Designing a nanobody against a regulator of ribonuclease activity B domain-containing protein

The target is a regulator of ribonuclease activity B domain-containing protein from Bacteroidota.

Target sequence: MQTDLTQLKSIFIKMNEDGFDTKSSLKWSFYFIDTRKDKLELLFRELKDYNYVIEKFDFNKDDEWVLQVSKIDSLTPEKLHKRNIAFNELADFYDAKLYDGWDVEKL

Starting nanobody, numbered sequentially rather than by an antibody scheme: QVQLQESGGGLVQAGGSLRLSCAASGYDFSSWVNAWYRQAPGKEREFVAAIDSNGATAYADSVKGRFTISRDNAKNTVYLQMNSLKPEDTAVYYCAARDIAVLRGEDYWGQGTQVTVSS

Predicted complex (target, then binder):
Amino acid sequence: MQTDLTQLKSIFIKMNEDGFDTKSSLKWSFYFIDTRKDKLELLFRELKDYNYVIEKFDFNKDDEWVLQVSKIDSLTPEKLHKRNIAFNELADFYDAKLYDGWDVEKL
Amino acid sequence: QVQLQESGGGLVQAGGSLRLSCAASGYDFSSWVNAWYRQAPGKEREFVAAIDSNGATAYADSVKGRFTISRDNAKNTVYLQMNSLKPEDTAVYYCAARDIAVLRGEDYWGQGTQVTVSS
């Protein structure tokens, strides 16, 4: 996933305009994709130690596994930028096809 | 200091077997994830297998069923048992380690060991 701190700052401004309180605790989701389940299982076992939970772990119609993990967190653009970098590195180590990005929802 | 040293590479005939070892020092072996990668001349480095501290494993499609990663915590050593070897398995094999104690941990690499599979 490509990540840019300036872009993230703009996204957070828009999120606040759209009614998200980005200073509060929100449910943040992160998505990993690979054709193999076992690579994503190892990846999740690392994230489990950081209090991430599986939201969804399904095989899709494009013959890919999609791992959605979540954490209740209070993120800033700077923290999310570092998280995106770390998740790109995490995907690379376990040879996952892609760290596909993030979304957020209100509690 | 984290150090990884591969051994066990060599020349083997197609259909044969070889066992690679990776001796690890400078970290708590029982809490880290280990992996094998390989790189053939003129190609990008590719994933082979990984094993976590609890013994859970993952494999590249090209090696699953033929290669087995394992670890011996008492010897601080990771192994790659390679069976039914093919000329396509010819590469320099690298041992890697990842510290899972921090979310953005450092990856460490050995120097590599040559495996050559003759037809």

All structures and effects on binding described here are computed predictions, not measured results.

The CDR1 change V33A in the binder leaves predicted binding about as it is. V33 rests against the target's aromatic pair F93 and Y94, and the smaller alanine still reaches both. Elsewhere, the backbone hydrogen bond of binder Y59 moves from target D38 to R36, and binder R98 loses its packing against target E46. The starting design remains the best design so far.

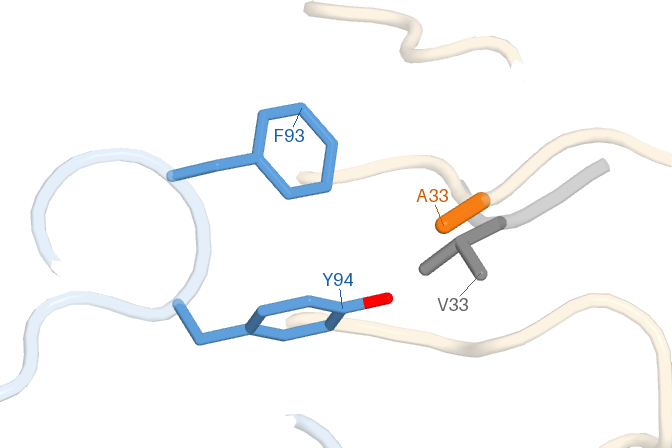
V33A beside target F93 and Y94, with the old side chain gray, the new one orange and the target's residues blue. Dashes in these pictures mark polar contacts in a single prediction; some don't hold up in repeat predictions, and the text doesn't count them.

With the starting design as the baseline, R98M in CDR3 sharply lowers predicted affinity. R98 forms a salt bridge with target E46 and lies against E46, L90 and F93. With methionine, the binder can no longer be placed reliably on the target. Methionine is long and flexible but uncharged, which suggests that nonpolar packing alone cannot replace the arginine. R98 stays.

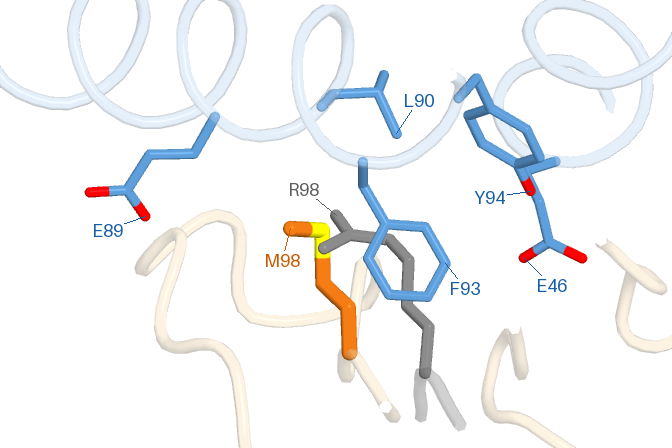
R98M with target E46, E89, L90, F93 and Y94.

Following A58V in CDR2 and I100T in CDR3, the binder is predicted to bind more strongly. V58 touches target D38, K39 and L42, as alanine did. T100, like isoleucine, sits against target E46 and bonds to Y50 through its backbone. The backbone of binder Y59 switches from target D38 to R36. Valine may fill its space better, and threonine may better suit an acidic neighbor, but their contributions cannot be separated. Both changes are carried forward.

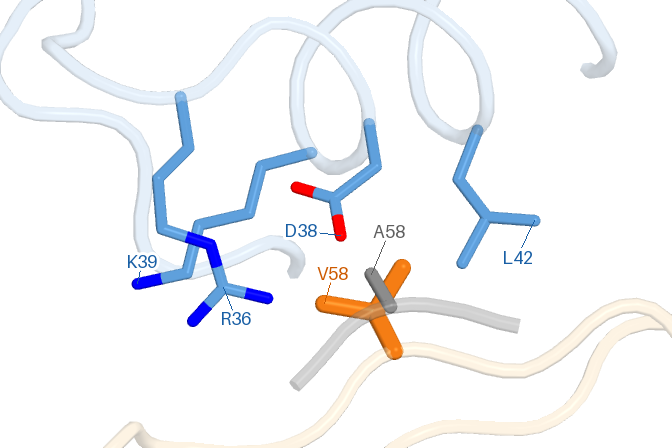
A58V with target R36, D38, K39 and L42.

Compare the variant carrying N34M in CDR1 and R98N with the best design so far: its predicted binding is far weaker. N34 only grazes target F93, whereas R98 holds the salt bridge to E46. The variant has no dependable bound arrangement. Asparagine is short and neutral, so losing arginine is the likely cause, although N34M may contribute. Neither change is kept.

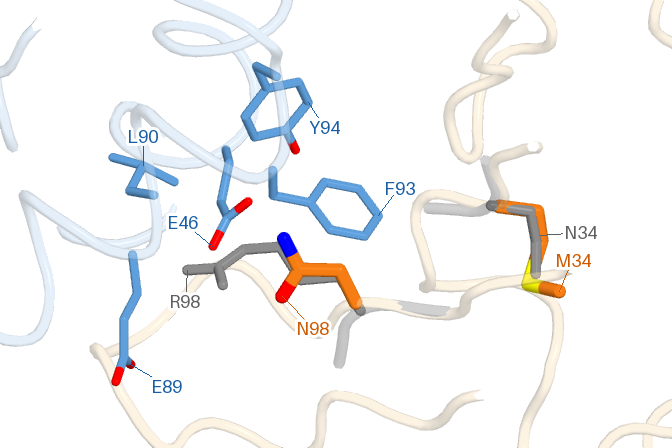
R98N and N34M, laid onto the earlier design's pose, with target E46, E89, L90, F93 and Y94.

The CDR3 change R98Y greatly weakens predicted binding. A tyrosine ring could in principle lie against target L90 and F93, as arginine does, but it offers E46 no positive charge, and no convincing complex emerges. Bulk and a hydrogen-bonding tip do not seem to be enough, and the change is dropped.

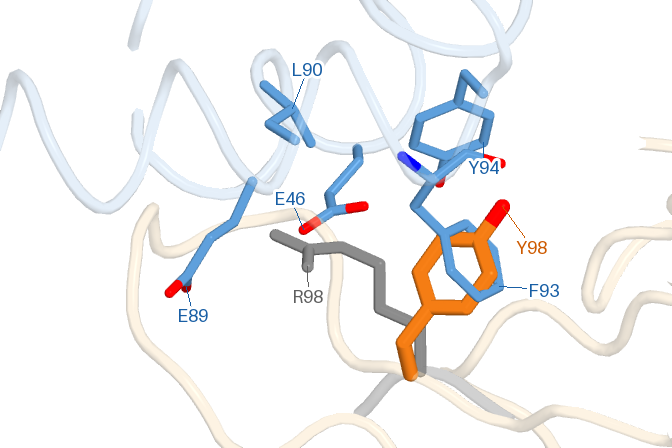
R98Y, laid onto the earlier design's pose, with target E46, E89, L90, F93 and Y94.

Against the best design so far, which now carries V58 and T100, V33A raises predicted affinity. Alanine keeps the contact with target F93 but gives up Y94, which binder A50 now touches, while binder D107 leaves F93. A smaller side chain may let the surrounding surface settle differently around the two rings. The same change makes little difference in the starting design, so its value appears to depend on the rest of the sequence. A33 is carried forward.

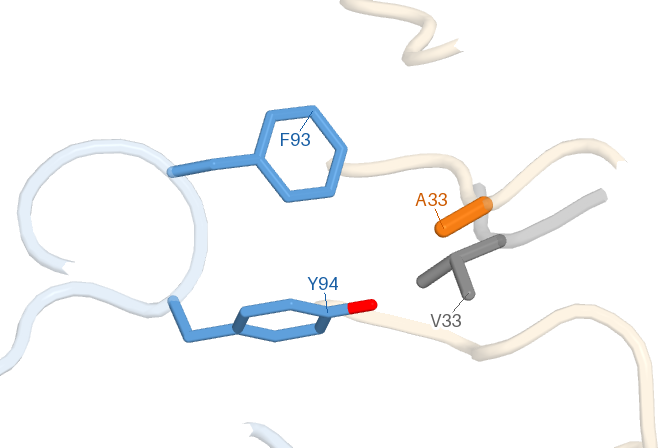
V33A with target F93 and Y94.

Following A97Y and R98H in CDR3, the binder is expected to bind far more weakly. A97 has only marginal contact with target F93, while R98 engages E46, L90 and F93. The variant's position on the target is uncertain. Histidine is shorter than arginine and mostly uncharged at neutral pH, so it probably cannot sustain the salt bridge. The bulky tyrosine may add problems of its own. Both are discarded.

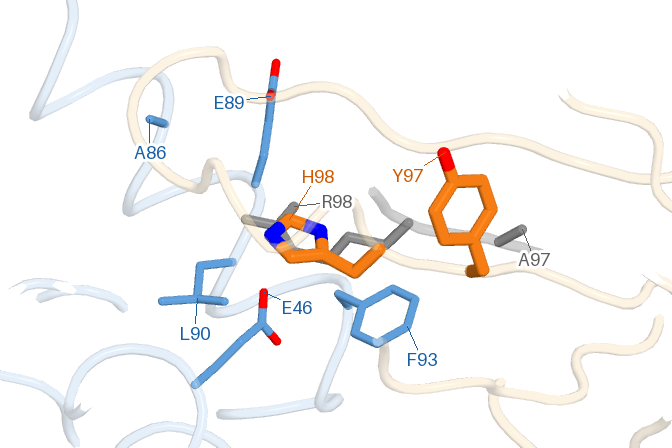
R98H and A97Y with target E46, A86, E89, L90 and F93.

Set beside the best design so far, the variant with D52P in CDR2 and A97E and R98I in CDR3 is predicted to bind much more weakly. Beforehand, D52 touches target L42, A97 brushes F93 and R98 pairs with E46. Afterward, there is no trustworthy complex to inspect. Losing arginine could suffice, but proline also constrains the backbone, and glutamate adds negative charge near an acidic surface. None is retained.

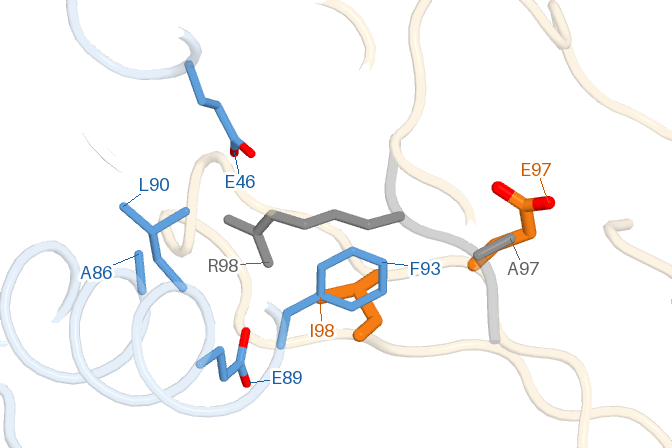
R98I and A97E, laid onto the earlier design's pose, with target E46, A86, E89, L90 and F93.

The CDR2 change N54G, together with T100V and A101D in CDR3, leaves predicted binding about the same. N54 has no steady partner, and glycine only skims target R45. Positions 100 and 101 keep their backbone bonds to target Y50, though V100 loses contact with E46. Binder V102 trades its Y50 bond for packing against L47 and F87, binder A56 shifts from R45 to L42, and binder D52 leaves L42. The gains and losses may cancel, and the changes are not kept.

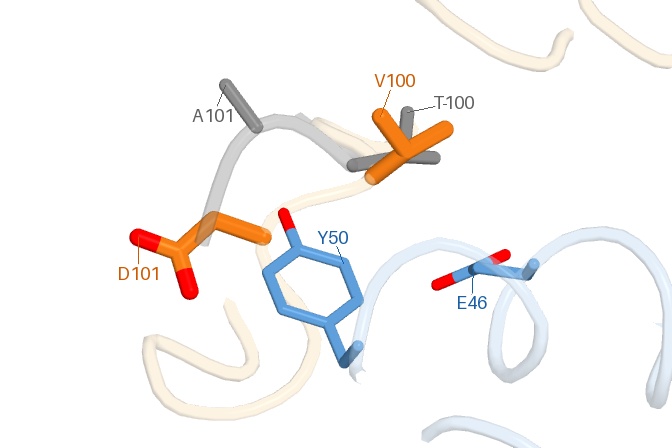
T100V and A101D with target E46 and Y50.

With the best design so far as the baseline, R104E in CDR3 raises predicted affinity. In that baseline, arginine makes only glancing contact with target A86. Glutamate lies against K82, R83 and A86 and forms a salt bridge with R83. This stretch of target helix is rich in basic residues, so reversing the charge plausibly turns a poor match into an attraction. E104 is carried forward.

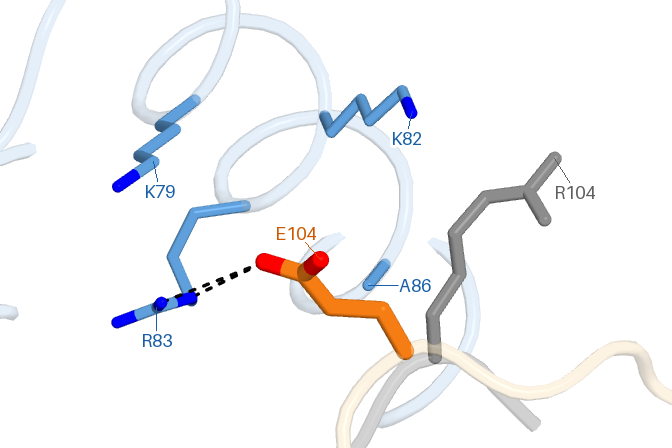
R104E with target K79, K82, R83 and A86.

Following A101L in CDR3, the binder is predicted to bind about as strongly as before. Both residues hydrogen bond to target Y50 through the backbone, and leucine finds no additional partner. A main-chain contact can often survive a change of side chain, as it also does with aspartate here. A101 stays.

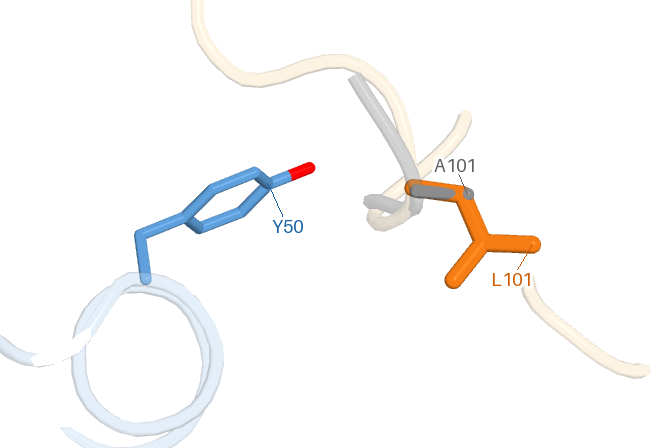
A101L with target Y50.

Compare the CDR1 variant N34W with the best design so far: their predicted binding is about equal. Tryptophan is much larger than asparagine, yet it too only grazes target F93. This suggests that the side chain at position 34 points largely away from the interface. The change is not adopted.

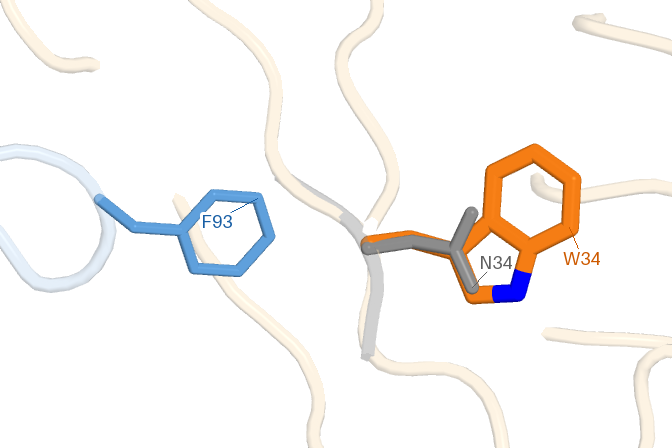
N34W with target F93.

The CDR2 change A56Y leaves modelled binding essentially unchanged. Alanine touches target L42, whereas tyrosine lies against R45 instead. Aromatic rings often sit well against arginine, but here the ring appears simply to exchange one contact for another. A56 stays.

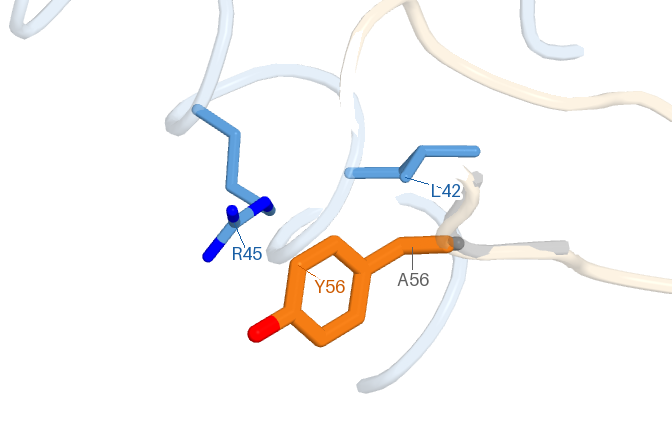
A56Y with target L42 and R45.

Relative to the best design so far, D107T in CDR3 keeps predicted affinity near baseline. D107 sits close to target E89, another negative charge. Threonine removes that pairing and rests against F93. Both effects look favorable, so the contacts do not explain the lack of gain. D107 is retained.

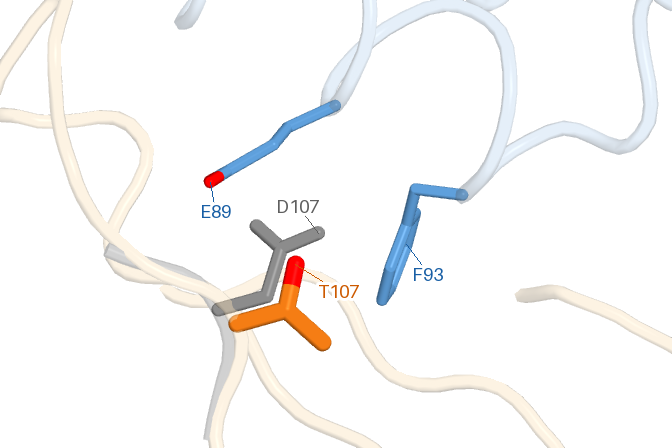
D107T with target E89 and F93.

Following N54E and A56V in CDR2 and V102N in CDR3, the binder is predicted to bind more strongly. N54 scarcely reaches target R45, but the longer, negative glutamate forms a salt bridge with it. V56 spans target L42 and R45, where alanine touches only L42. N102 preserves the backbone bond to target Y50.

Elsewhere, binder A33 and R98 take over contact with target Y94 from A50, binder L103 gains L47 and loses R83, and binder E104 loses K82. Better charge pairing and packing around R45 make an attractive explanation, but no variant isolates any of these changes. All three are carried forward.

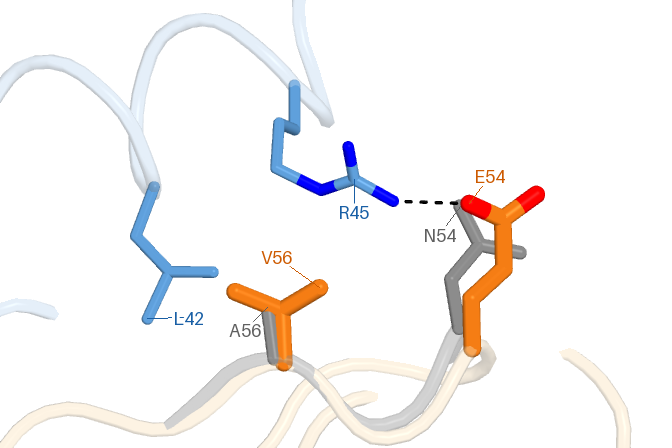
A56V and N54E with target L42 and R45.

Set beside the best design so far, the variant with N34M in CDR1 and T100V and N102V in CDR3 is predicted to bind more weakly. The changed positions keep their contacts: 34 brushes target F93, 100 touches E46, and the backbones of 100 and 102 bond to Y50. However, binder A33 and R98 lose target Y94, and binder A96 loses F93, while binder L103 and E104 regain R83 and K82, respectively. Looser packing around the aromatic pair may be the cost, though no single change can be blamed. The variant is dropped.

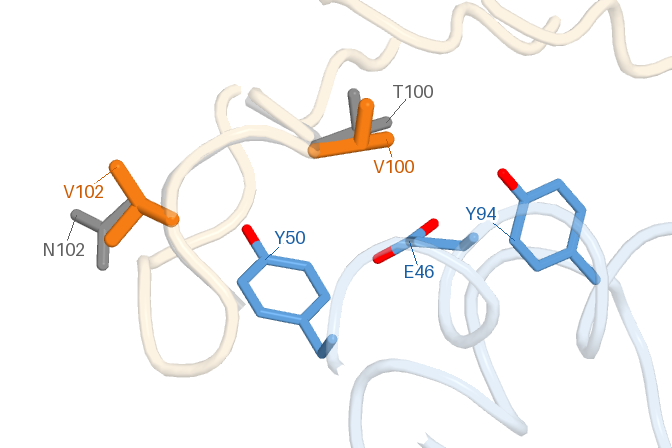
T100V and N102V with target E46, Y50 and Y94.

The CDR3 change D107N leaves predicted binding roughly where it is. Swapping the acid for an amide removes the like-charge pairing with target E89. Asparagine hydrogen bonds to E89 through both side chain and backbone and sits against E89 and F93, while binder A33 loses target Y94. New hydrogen bonds need not bring a net gain, perhaps because they replace bonds to water. D107 again stays.

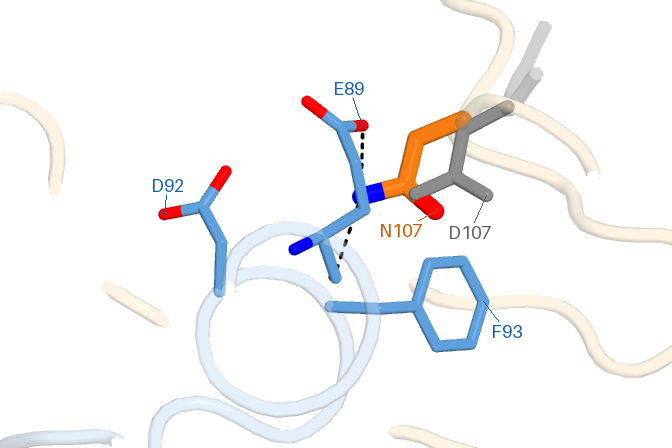
D107N with target E89, D92 and F93.

With the best design so far as the baseline, V58G in CDR2 lowers predicted affinity. Valine fits against target D38 and L42, while glycine, lacking a side chain, hardly reaches L42. Farther away, binder A33 and R98 lose target Y94, and binder A96 loses F93. Valine's bulk, or its stiffer backbone, probably helps seat the wider interface. V58 is retained.

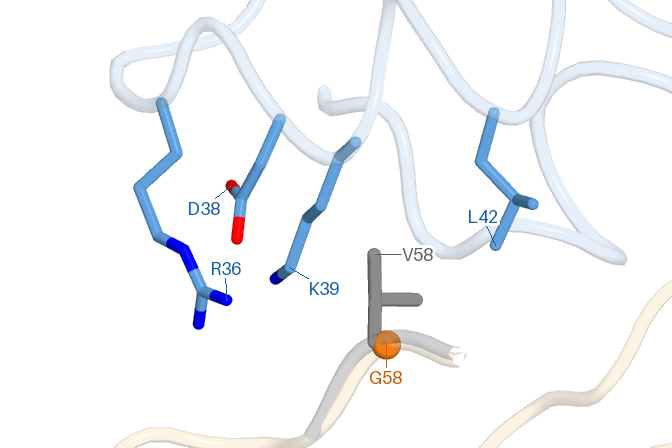
V58G with target R36, D38, K39 and L42.

The best design overall carries V33A, N54E, A56V, A58V, I100T, V102N and R104E. It is predicted to bind far better than the starting design, and its interface is modelled with confidence.

Final sequence: QVQLQESGGGLVQAGGSLRLSCAASGYDFSSWANAWYRQAPGKEREFVAAIDSEGVTVYADSVKGRFTISRDNAKNTVYLQMNSLKPEDTAVYYCAARDTANLEGEDYWGQGTQVTVSS

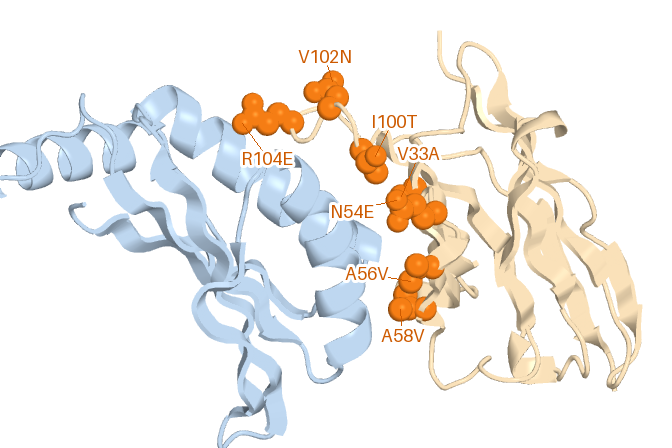
The whole final complex, with the target pale blue, the binder pale orange and the side chains that differ from the start as orange spheres.

What does this target want from a binder? Above all, the predictions favor arginine at binder position 98, where it pairs with target E46 and lies against L90, F93 and Y94. They also favor acidic side chains facing the target's arginines. Binder E104 opposite R83 is the clearest case, because that change is made alone. Binder D52 and E54 opposite R45, and framework D61 opposite R36, follow the same pattern.

For packing, the predictions favor a small alanine at binder position 33 beside target F93 and Y94, at least once V58 and T100 are present, and valine at 58 against target D38 and L42. Binder V56 and the small polar T100 and N102 belong to favored combinations, though their individual worth is unresolved. The backbone of binder residues 100 to 103 holds target Y50, and L103 adds nonpolar contact with L47, Y50 and F87. In the binder's framework, Y37 bonds to the backbone of target D92 and F93, and F47 rests against K39 and D95, though neither is varied here.

The predictions argue against replacing R98 or stripping position 58 to glycine. They give no clear reward for extra bulk at binder positions 34 and 101, a ring at 56, or a neutral residue at 107, even where the new contacts look appealing.